Tuning a nanobody against a deaminase-reductase domain protein

The target was a bacterial bifunctional deaminase-reductase C-terminal domain-containing protein from Bacteroidota.

Target sequence: MRKLKIQMNILLDNKWDSGMSDFSIDNLNNVDCILHGRKTGEGFIPYWTEVANNSNDGEQKLGKCFSEIPNVIFSNTLIESKWKNTTIIGGDIAEAISALKNKVGKDIIVYGGDSFVSSLIQHDLIDEYYVLVNPAALGNGQQTFNPIKNDSALKLVTSKPFACGTVLLYYTK

Starting nanobody, numbered sequentially along its chain: QVQLVETGGGLVQPGGSLRLSCTASGFTLSDDVITWYRQAPGKQRELVAVIMSGDSYINYTDSVRGRFTISRDNTKNMVYLQMNSLKPEDTAVYYCNVYSSDSWGQGTQVTVSS

Modelled complex:
């Protein structure tokens, strides 16, 4: 069964450095599907396609990775994809995502929309958590991740600091 | 219908600061990829900064890194560009863009001169 991985940030006002881009590329090595909610996919896909096609963009390598891997948008309102290499799935979220995980393939990754990710967590669909934590004290930062409910225990596998002060926490079920 | 409004431009001396704002009507900015672009006279439009919803990705073009800060306030449905240590080469019309709808504002003029 394919694993559904999430890479998420806590404390929205974090910085991004080249080490985090390198990590993101490495985290895609065994992935053949990027999963999105509708609105996030509608922004993510064209943005990274544009970056992939710009030889002067310092993130071109990451953009090429995101553009070359098949994208899947979960939506009950979007009928057709207007992007190459992108598929629309719908219906009941637990059934649709379980069917996706049961197909032959590599792992699946999701990066966000707050409400889409919350639905995946509530249905216990995520197998691995790559959580990027910025330890900065923020007077007006936004909380985007509520404490995980006690439906399943997460096991800390490893942690990795980045030069910018962000720390990766890797959890599995 | 999506409408974007940029505000906060103006005339400022070198070394000064400005804060640009982008707001939307009929649309929630927090769920999208928001970019700031600028276009100087006779030049191509260039990306300045990006902020993504849901993954908190933030990045900048090299010429503004360390001087400009993009941020958002979801309670006010606004995205900001804080511009510090302004230089004459920062003179341009600044636009915000929303990628999911390919929507642009009308722009706000920033002029940096002594």
């Amino acid at each position: 069964m394919r694993k559904l991985k999430i890479q998420m940030n806590i404390l929205l006002d974090n910085k991004w450095d080249s080490g985090m881009s390198d990590f993101s590329i490495d985290n895609l090595n065994n992935v053949d599907c990027i999963l999105h909610g509708r609105k996030t996919g509608e922004g993510f896909i064209p943005y990274w396609t544009e970056v992939a096609n710009n030889s002067n963009d310092g993130e071109q390598k990451l953009g090429k990775c995101f553009s070359e891997i098949p994208n899947v948008i979960f939506s009950n309102t979007l009928i057709e994809s207007k992007w190459k290499n992108t598929t629309i799935i719908g219906g009941d979220i637990a059934e649709a995502i379980s069917a996706l995980k049961n197909k032959v393939g590599k792992d699946i990754i999701v990066y966000g929309g707050d409400s889409f990710v919350s639905s995946l967590i509530q249905h216990d669909l995520i197998d691995e958590y790559y959580v990027l934590v910025n330890p900065a004290a923020l007077g007006n930062g936004q909380q985007t991740f509520n404490p995980i409910k006690n439906d399943s225990a997460l096991k800390l596998v490893t942690s990795k600091p980045f030069a910018c002060g962000t720390v990766l926490l890797y959890y599995t079920k | 219908q999506v409408q974007l409004v940029e505000t906060g431009g103006g005339l400022v001396q070198p070394g000064g600061s400005l804060r640009l704002s982008c707001t939307a009507s009929g649309f929630t900015l927090s769920d999208d990829v928001i970019t700031w672009y600028r276009q100087a006279p006779g030049k191509q439009r260039e990306l300045v900064a990006v902020i993504m919803s849901g993954d908190s990705y933030i990045n900048y073009t090299d010429s503004v890194r360390g001087r400009f800060t993009i941020s958002r306030d979801n309670t006010k449905n606004m995205v900001y560009l804080q511009m510090n240590s302004l230089k004459p080469e920062d003179t341009a019309v600044y636009y915000c863009n929303v990628y999911s709808s390919d929507s642009w504002g009308q722009g706000t003029q920033v002029t940096v001169s002594s």

All structures and outcomes here come from computed predictions of the interface, not from measurements.

Round 1. The mutation S56D put an acid in the binder's CDR2 loop, replacing a serine that grazed target N9. Computed binding went down sharply, and the starting design remained the running best. The variant could not be placed reliably, so no contacts explain the drop, though burying a charge at this spot may have been costly.

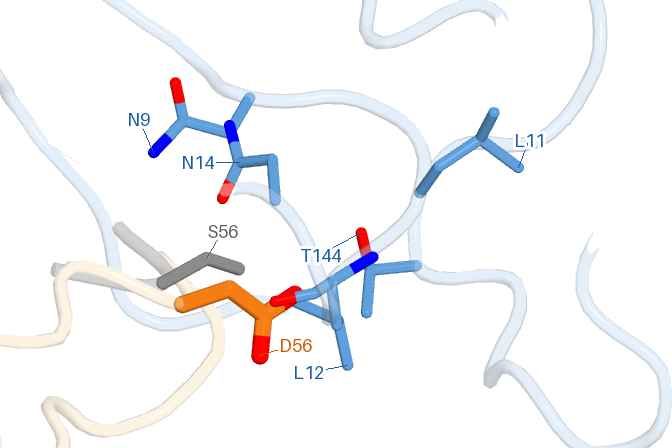
S56D laid onto the earlier pose, with the old side chain in gray, the new one in orange, and target residues including N9, L11 and N14 in blue. Throughout, dashed lines are the polar contacts of just the one model drawn; the description keeps to bonds found in a majority of the models.

Round 2. T28S in CDR1 was paired with Y57V in CDR2. Binder T28 had hydrogen-bonded to target K39 through its backbone, while Y57 lay against target W16 and W48. The pair ranked lower. S28 kept the backbone bond, and V57 touched both tryptophans and target F66, but the pose shifted and binder V33 left target Y47. Valine may be a poor substitute for a broad ring beside tryptophans, although the two mutations were not separated.

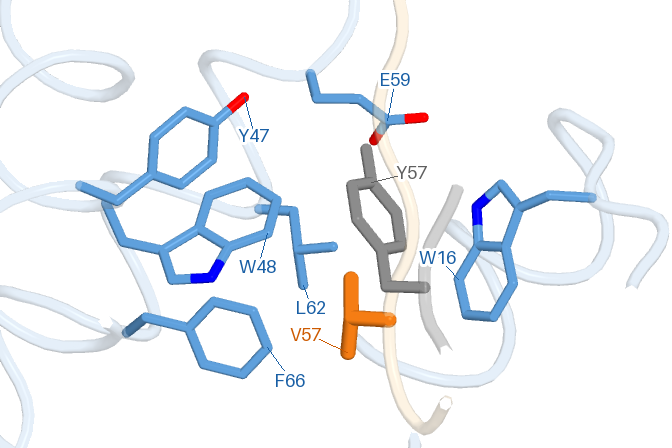
Y57V among target W16, W48 and F66.

Round 3. T28D changed the threonine whose backbone bonded to target K39, and M52F replaced a CDR2 methionine resting on target Y47 and W48. Together they were predicted to improve binding, and both entered the running best. D28 preserved the backbone bond, and F52 added target F44 to the methionine's partners. Binder D32 also gained a salt bridge with K39, and binder D31 a hydrogen bond to the backbone of target S115. The ring plausibly suited the aromatic cluster, and extra negative charge may have suited the lysine, but neither mutation can be credited alone.

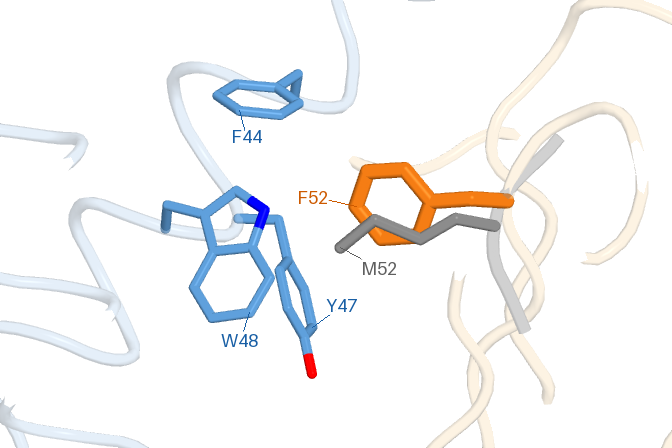
M52F beside target F44, Y47 and W48.

Round 4. D55N removed the charge from a CDR2 residue that only brushed target N9. Computed binding hardly moved, so the aspartate stayed. The asparagine touched N9 just as lightly, while binder D31 and S53 lost hydrogen bonds to the target backbone. The charge at position 55 seemed to matter little.

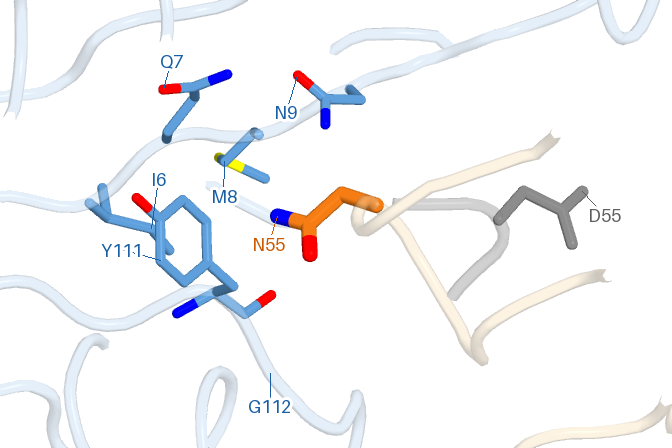
D55N near target M8, N9 and Y111, with the old binder laid onto the new pose.

Round 5. In CDR2, S53R swapped a serine that hydrogen-bonded to the backbone of target D114 for a long, positive arginine. The change was computed to be strongly unfavorable, and no dependable pose emerged. Although arginine can pair with aspartate, this position may have had room for only a small side chain.

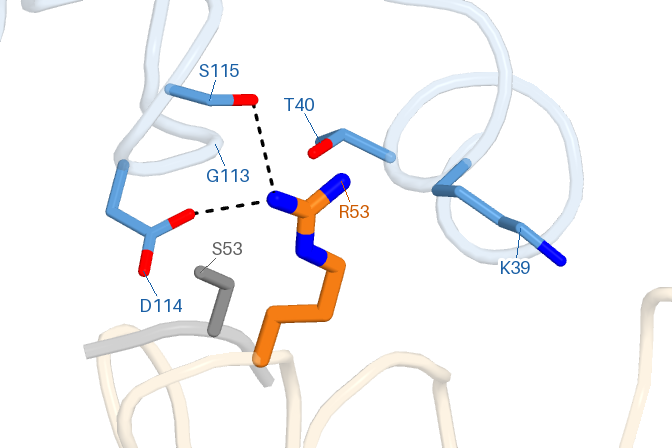
S53R with target T40, G113, D114 and S115.

Round 6. Binder N59, also in CDR2, sat at the fringe of target Y47, D57 and E59. N59L exchanged its amide for a hydrophobic group of similar size. By the model, the variant was far less likely to bind. Its placement was too uncertain to give contacts, but leucine may have been a poor neighbor for the two acids.

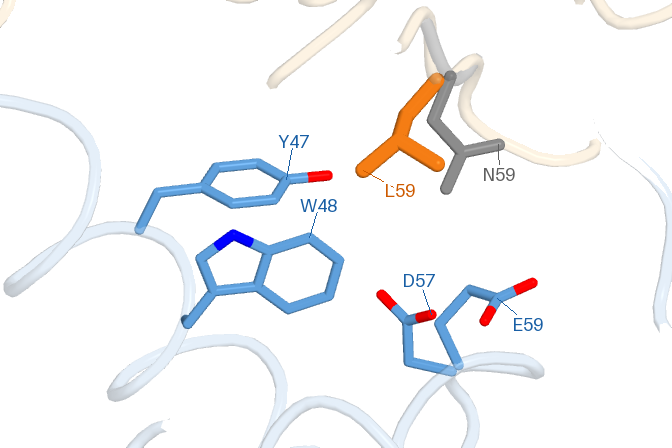
N59L laid onto the earlier pose, near target Y47, D57 and E59.

Round 7. N59H put histidine in place of the same asparagine, with its faint contacts to target Y47, D57 and E59. The design ranked about level with the running best and was not kept. H59 skimmed those three residues and target W16. Elsewhere, binder Y37 gained a hydrogen bond to target E50, while binder I58 lost its packing against target N14. Histidine's ability to form hydrogen bonds may explain why it was tolerated where leucine was not.

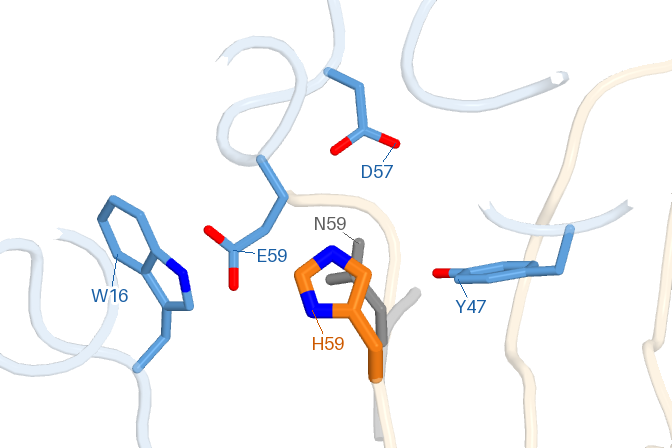
N59H alongside target W16, Y47, D57 and E59.

Round 8. Y57K replaced the binder tyrosine nestled against target W16, Y47 and W48 with a flexible, charged lysine. This was predicted to impair binding. K57 formed a salt bridge with target E59 but retained only W48 of its aromatic partners. The pose moved, and CDR1 lost hydrogen bonds to target K39 and T40. The new charge pair apparently could not repay the loss of the ring, in keeping with the earlier valine variant.

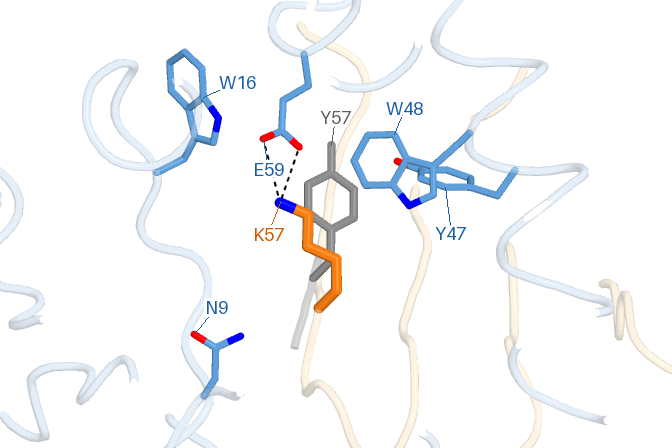
Y57K with target W16, Y47, W48 and E59.

Round 9. G54I added a branched side chain to CDR2, where glycine had made only glancing contact with target D114. Computed binding was essentially unchanged, and the glycine was retained. I54 settled against D114, and binder framework residues Y37 and L47 picked up contacts, but binder D31 and S53 lost their hydrogen bonds to the target backbone. The gains and losses may have canceled.

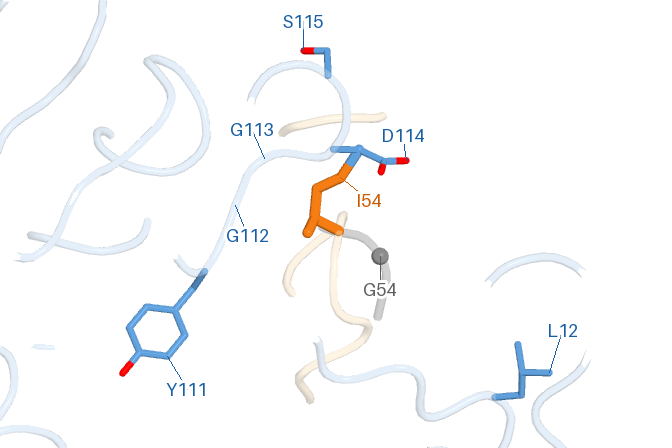
G54I next to target G113, D114 and S115.

Round 10. Two larger aromatics arrived together, F27W in CDR1 and N59Y in CDR2. Binder F27 had just reached target K39, and N59 had lightly met target Y47, D57 and E59. The combination ranked lower. W27 packed more fully against K39, whereas Y59 kept only a faint contact with Y47, and binder S53 traded its hydrogen bond to target D114 for one to T40. Tyrosine may have fitted poorly near the acids, but either mutation could have been responsible.

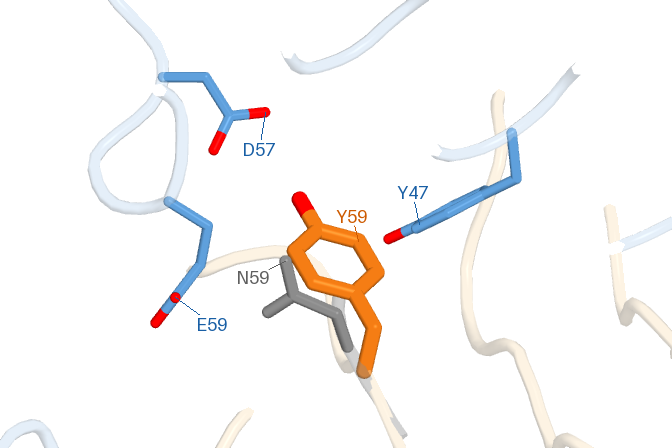
N59Y near target Y47, D57 and E59.

Round 11. F52V shrank the binder residue lying against target F44, Y47 and W48. Computed binding fell steeply. In a shifted pose, V52 touched target K39 instead of the aromatic cluster, and CDR1 lost hydrogen bonds to K39 and S115. Valine was probably too short to span a space that methionine and phenylalanine could both reach across, suggesting that position 52 helped seat the whole binder.

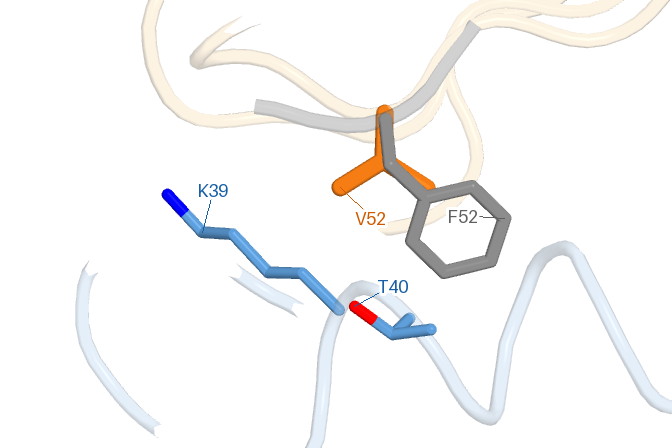
F52V near target K39 and T40, with the old binder laid onto the new pose.

Round 12. I58L moved the branch point of a CDR2 side chain that leaned on target N14. The mutation was computed to be roughly neutral and was left behind. L58 made looser contact with N14, and binder Y57 slipped off target Y47. The exact shape of this hydrophobic residue appeared to be of minor importance.

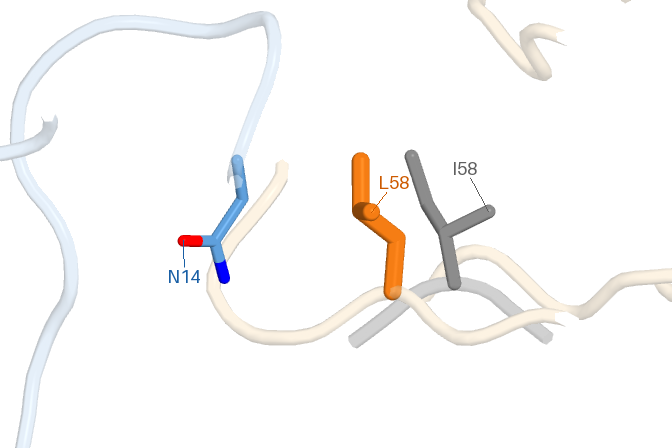
I58L beside target N14.

Round 13. G54H placed a polar ring on the binder glycine that grazed target D114. The model judged this design less likely to bind. H54 both packed against D114 and hydrogen-bonded to it, but binder D31 lost its bonds to target S115, and binder D32 its packing on target K39. The local gain may have come at the expense of CDR1. Isoleucine had also disturbed that loop without a net penalty, however, so the contacts only partly explain the difference.

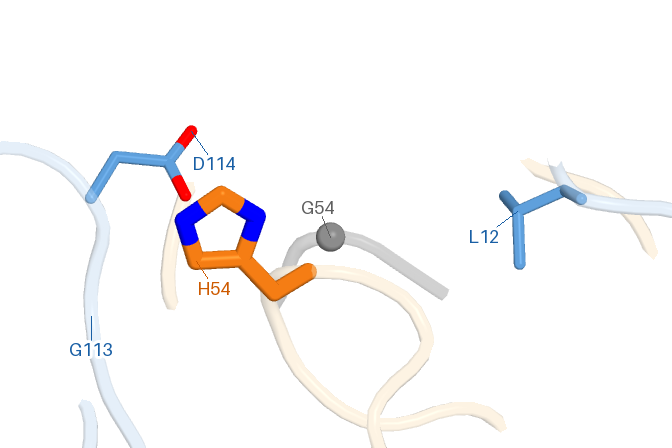
G54H with target L12, G113 and D114.

Round 14. D31E lengthened a CDR1 acid by one carbon. The aspartate had touched target K39 and G113 and hydrogen-bonded with T40, D114 and S115, while sitting close to the negative charge of D114. Computed binding went up, and the variant became the running best. E31 rested against K39 and S115 and bonded to both the backbone and side chain of S115, with no close approach between like charges. Binder Y37 and L47 also engaged target E50 and Y47, respectively. The longer reach likely eased repulsion while preserving useful hydrogen bonds.

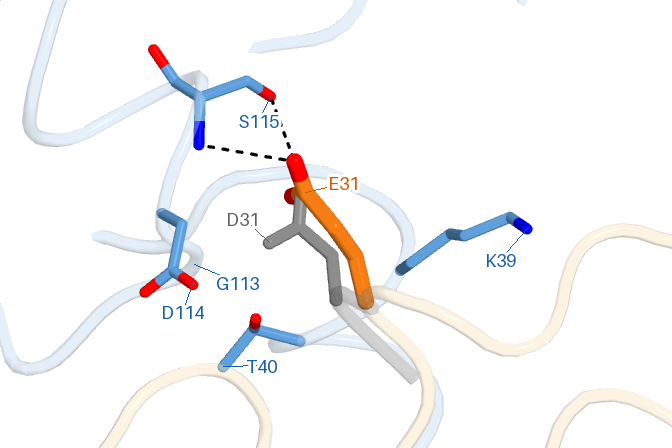
D31E among target K39, T40, D114 and S115.

Round 15. D55G in CDR2 was combined with Y99K in CDR3. Binder D55 had lain at the edge of target N9, L11 and Q142, while Y99 covered G43, P46 and Y47 on a target helix and hydrogen-bonded to its E50. The pair ranked about even with the running best, and neither was adopted. K99 kept that packing and formed a salt bridge with E50, while G55 stayed peripheral. Lysine's long carbon chain and charged tip may have stood in for tyrosine's ring and hydroxyl.

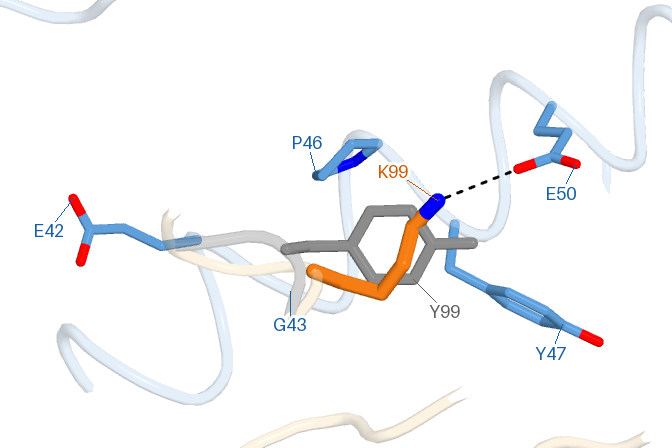
Y99K against target G43, P46, Y47 and E50.

Round 16. Y99K was then made alone, again replacing the tyrosine that met target G43, P46, Y47 and E50. Computed binding held steady, so the running best kept Y99. The lysine paired with E50 and touched G43 and Y47, though not P46. This looked like an even trade, and it implied that D55G had also done little in the previous round.

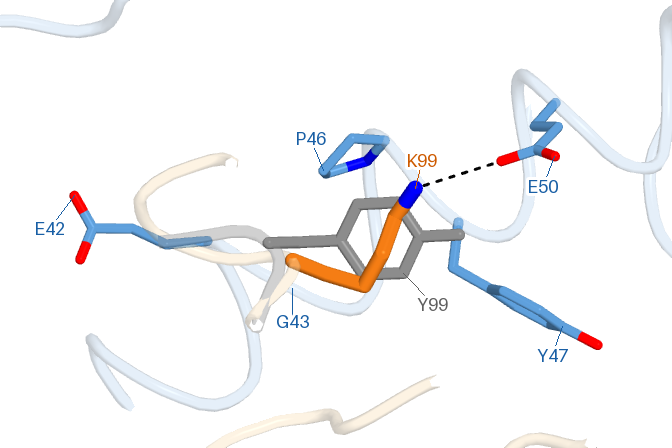
Y99K with target G43, Y47 and E50.

Round 17. E31L substituted leucine for the binder glutamate that lay against target K39 and hydrogen-bonded to target S115. It was predicted to impair binding severely. L31 kept only the K39 contact, and the hydrogen bonds from binder D28 to K39 and from binder Y37 to target E50 disappeared too. Both acids had bonded to S115, which a leucine side chain cannot do, so this site probably needed a hydrogen-bond acceptor.

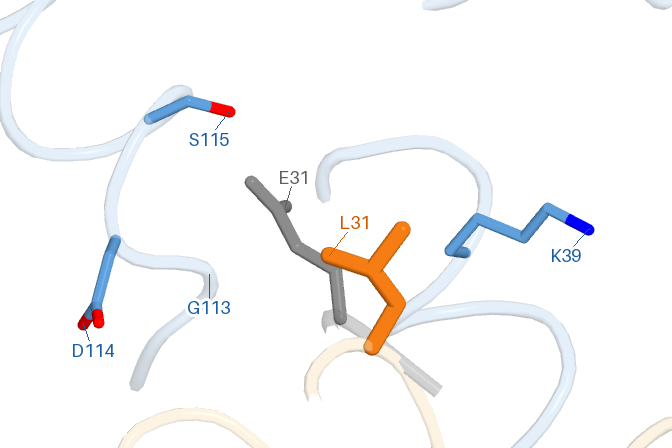
E31L near target K39, D114 and S115.

Round 18. N59I introduced a branched hydrocarbon at the binder asparagine, which by now only brushed target E59. The variant ranked far lower and gave no trustworthy pose. As with leucine, losing polarity was a plausible cause, although such a faint contact does not explain so large a drop.

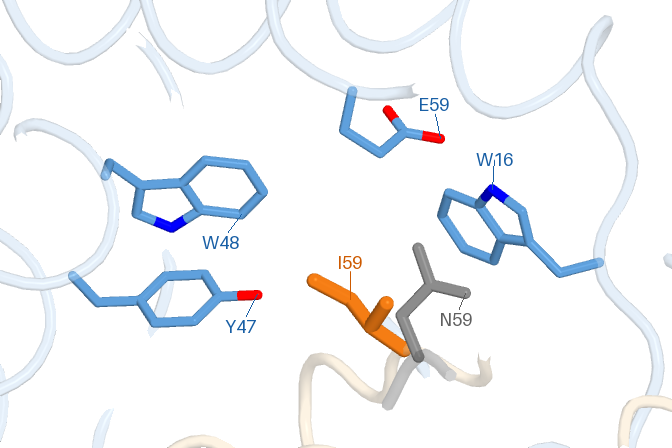
N59I beside target W16, Y47, W48 and E59.

The best design overall came from round 14 and carried T28D, D31E and M52F. It ranked far higher than the starting nanobody, and its interface was predicted with confidence.

Final sequence: QVQLVETGGGLVQPGGSLRLSCTASGFDLSEDVITWYRQAPGKQRELVAVIFSGDSYINYTDSVRGRFTISRDNTKNMVYLQMNSLKPEDTAVYYCNVYSSDSWGQGTQVTVSS

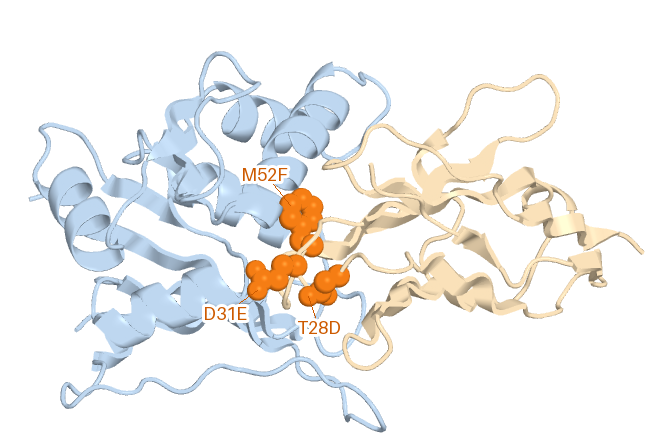
The final complex, with the target in pale blue, the binder in pale orange and the side chains that differ from the start as orange spheres.

Against this target, the predictions favor large aromatic side chains at binder positions 52 and 57, with F52 on target F44 and Y47, and Y57 on target W16, Y47 and W48. They also favor an acidic CDR1. Glutamate at 31 reaches target S115 without crowding the charge of D114, binder D32 pairs with target K39, and position 28 bonds to that lysine through its backbone. Binder V33, Y37, L47, V50, Y99 and S100 line the target helix from E42 to E50, and position 99 accepts either tyrosine or lysine, both of which can lie along the helix and bond to E50.

The predictions also favor keeping the binder's serines at 53 and 56, and a polar residue such as asparagine or histidine at 59. Positions 55 and 58 appear more forgiving, and 54 tolerates isoleucine but not histidine. The changes to avoid, by the model, are shortening 52, removing the ring at 57, placing arginine at 53 or aspartate at 56, and putting an aliphatic side chain at 31 or 59.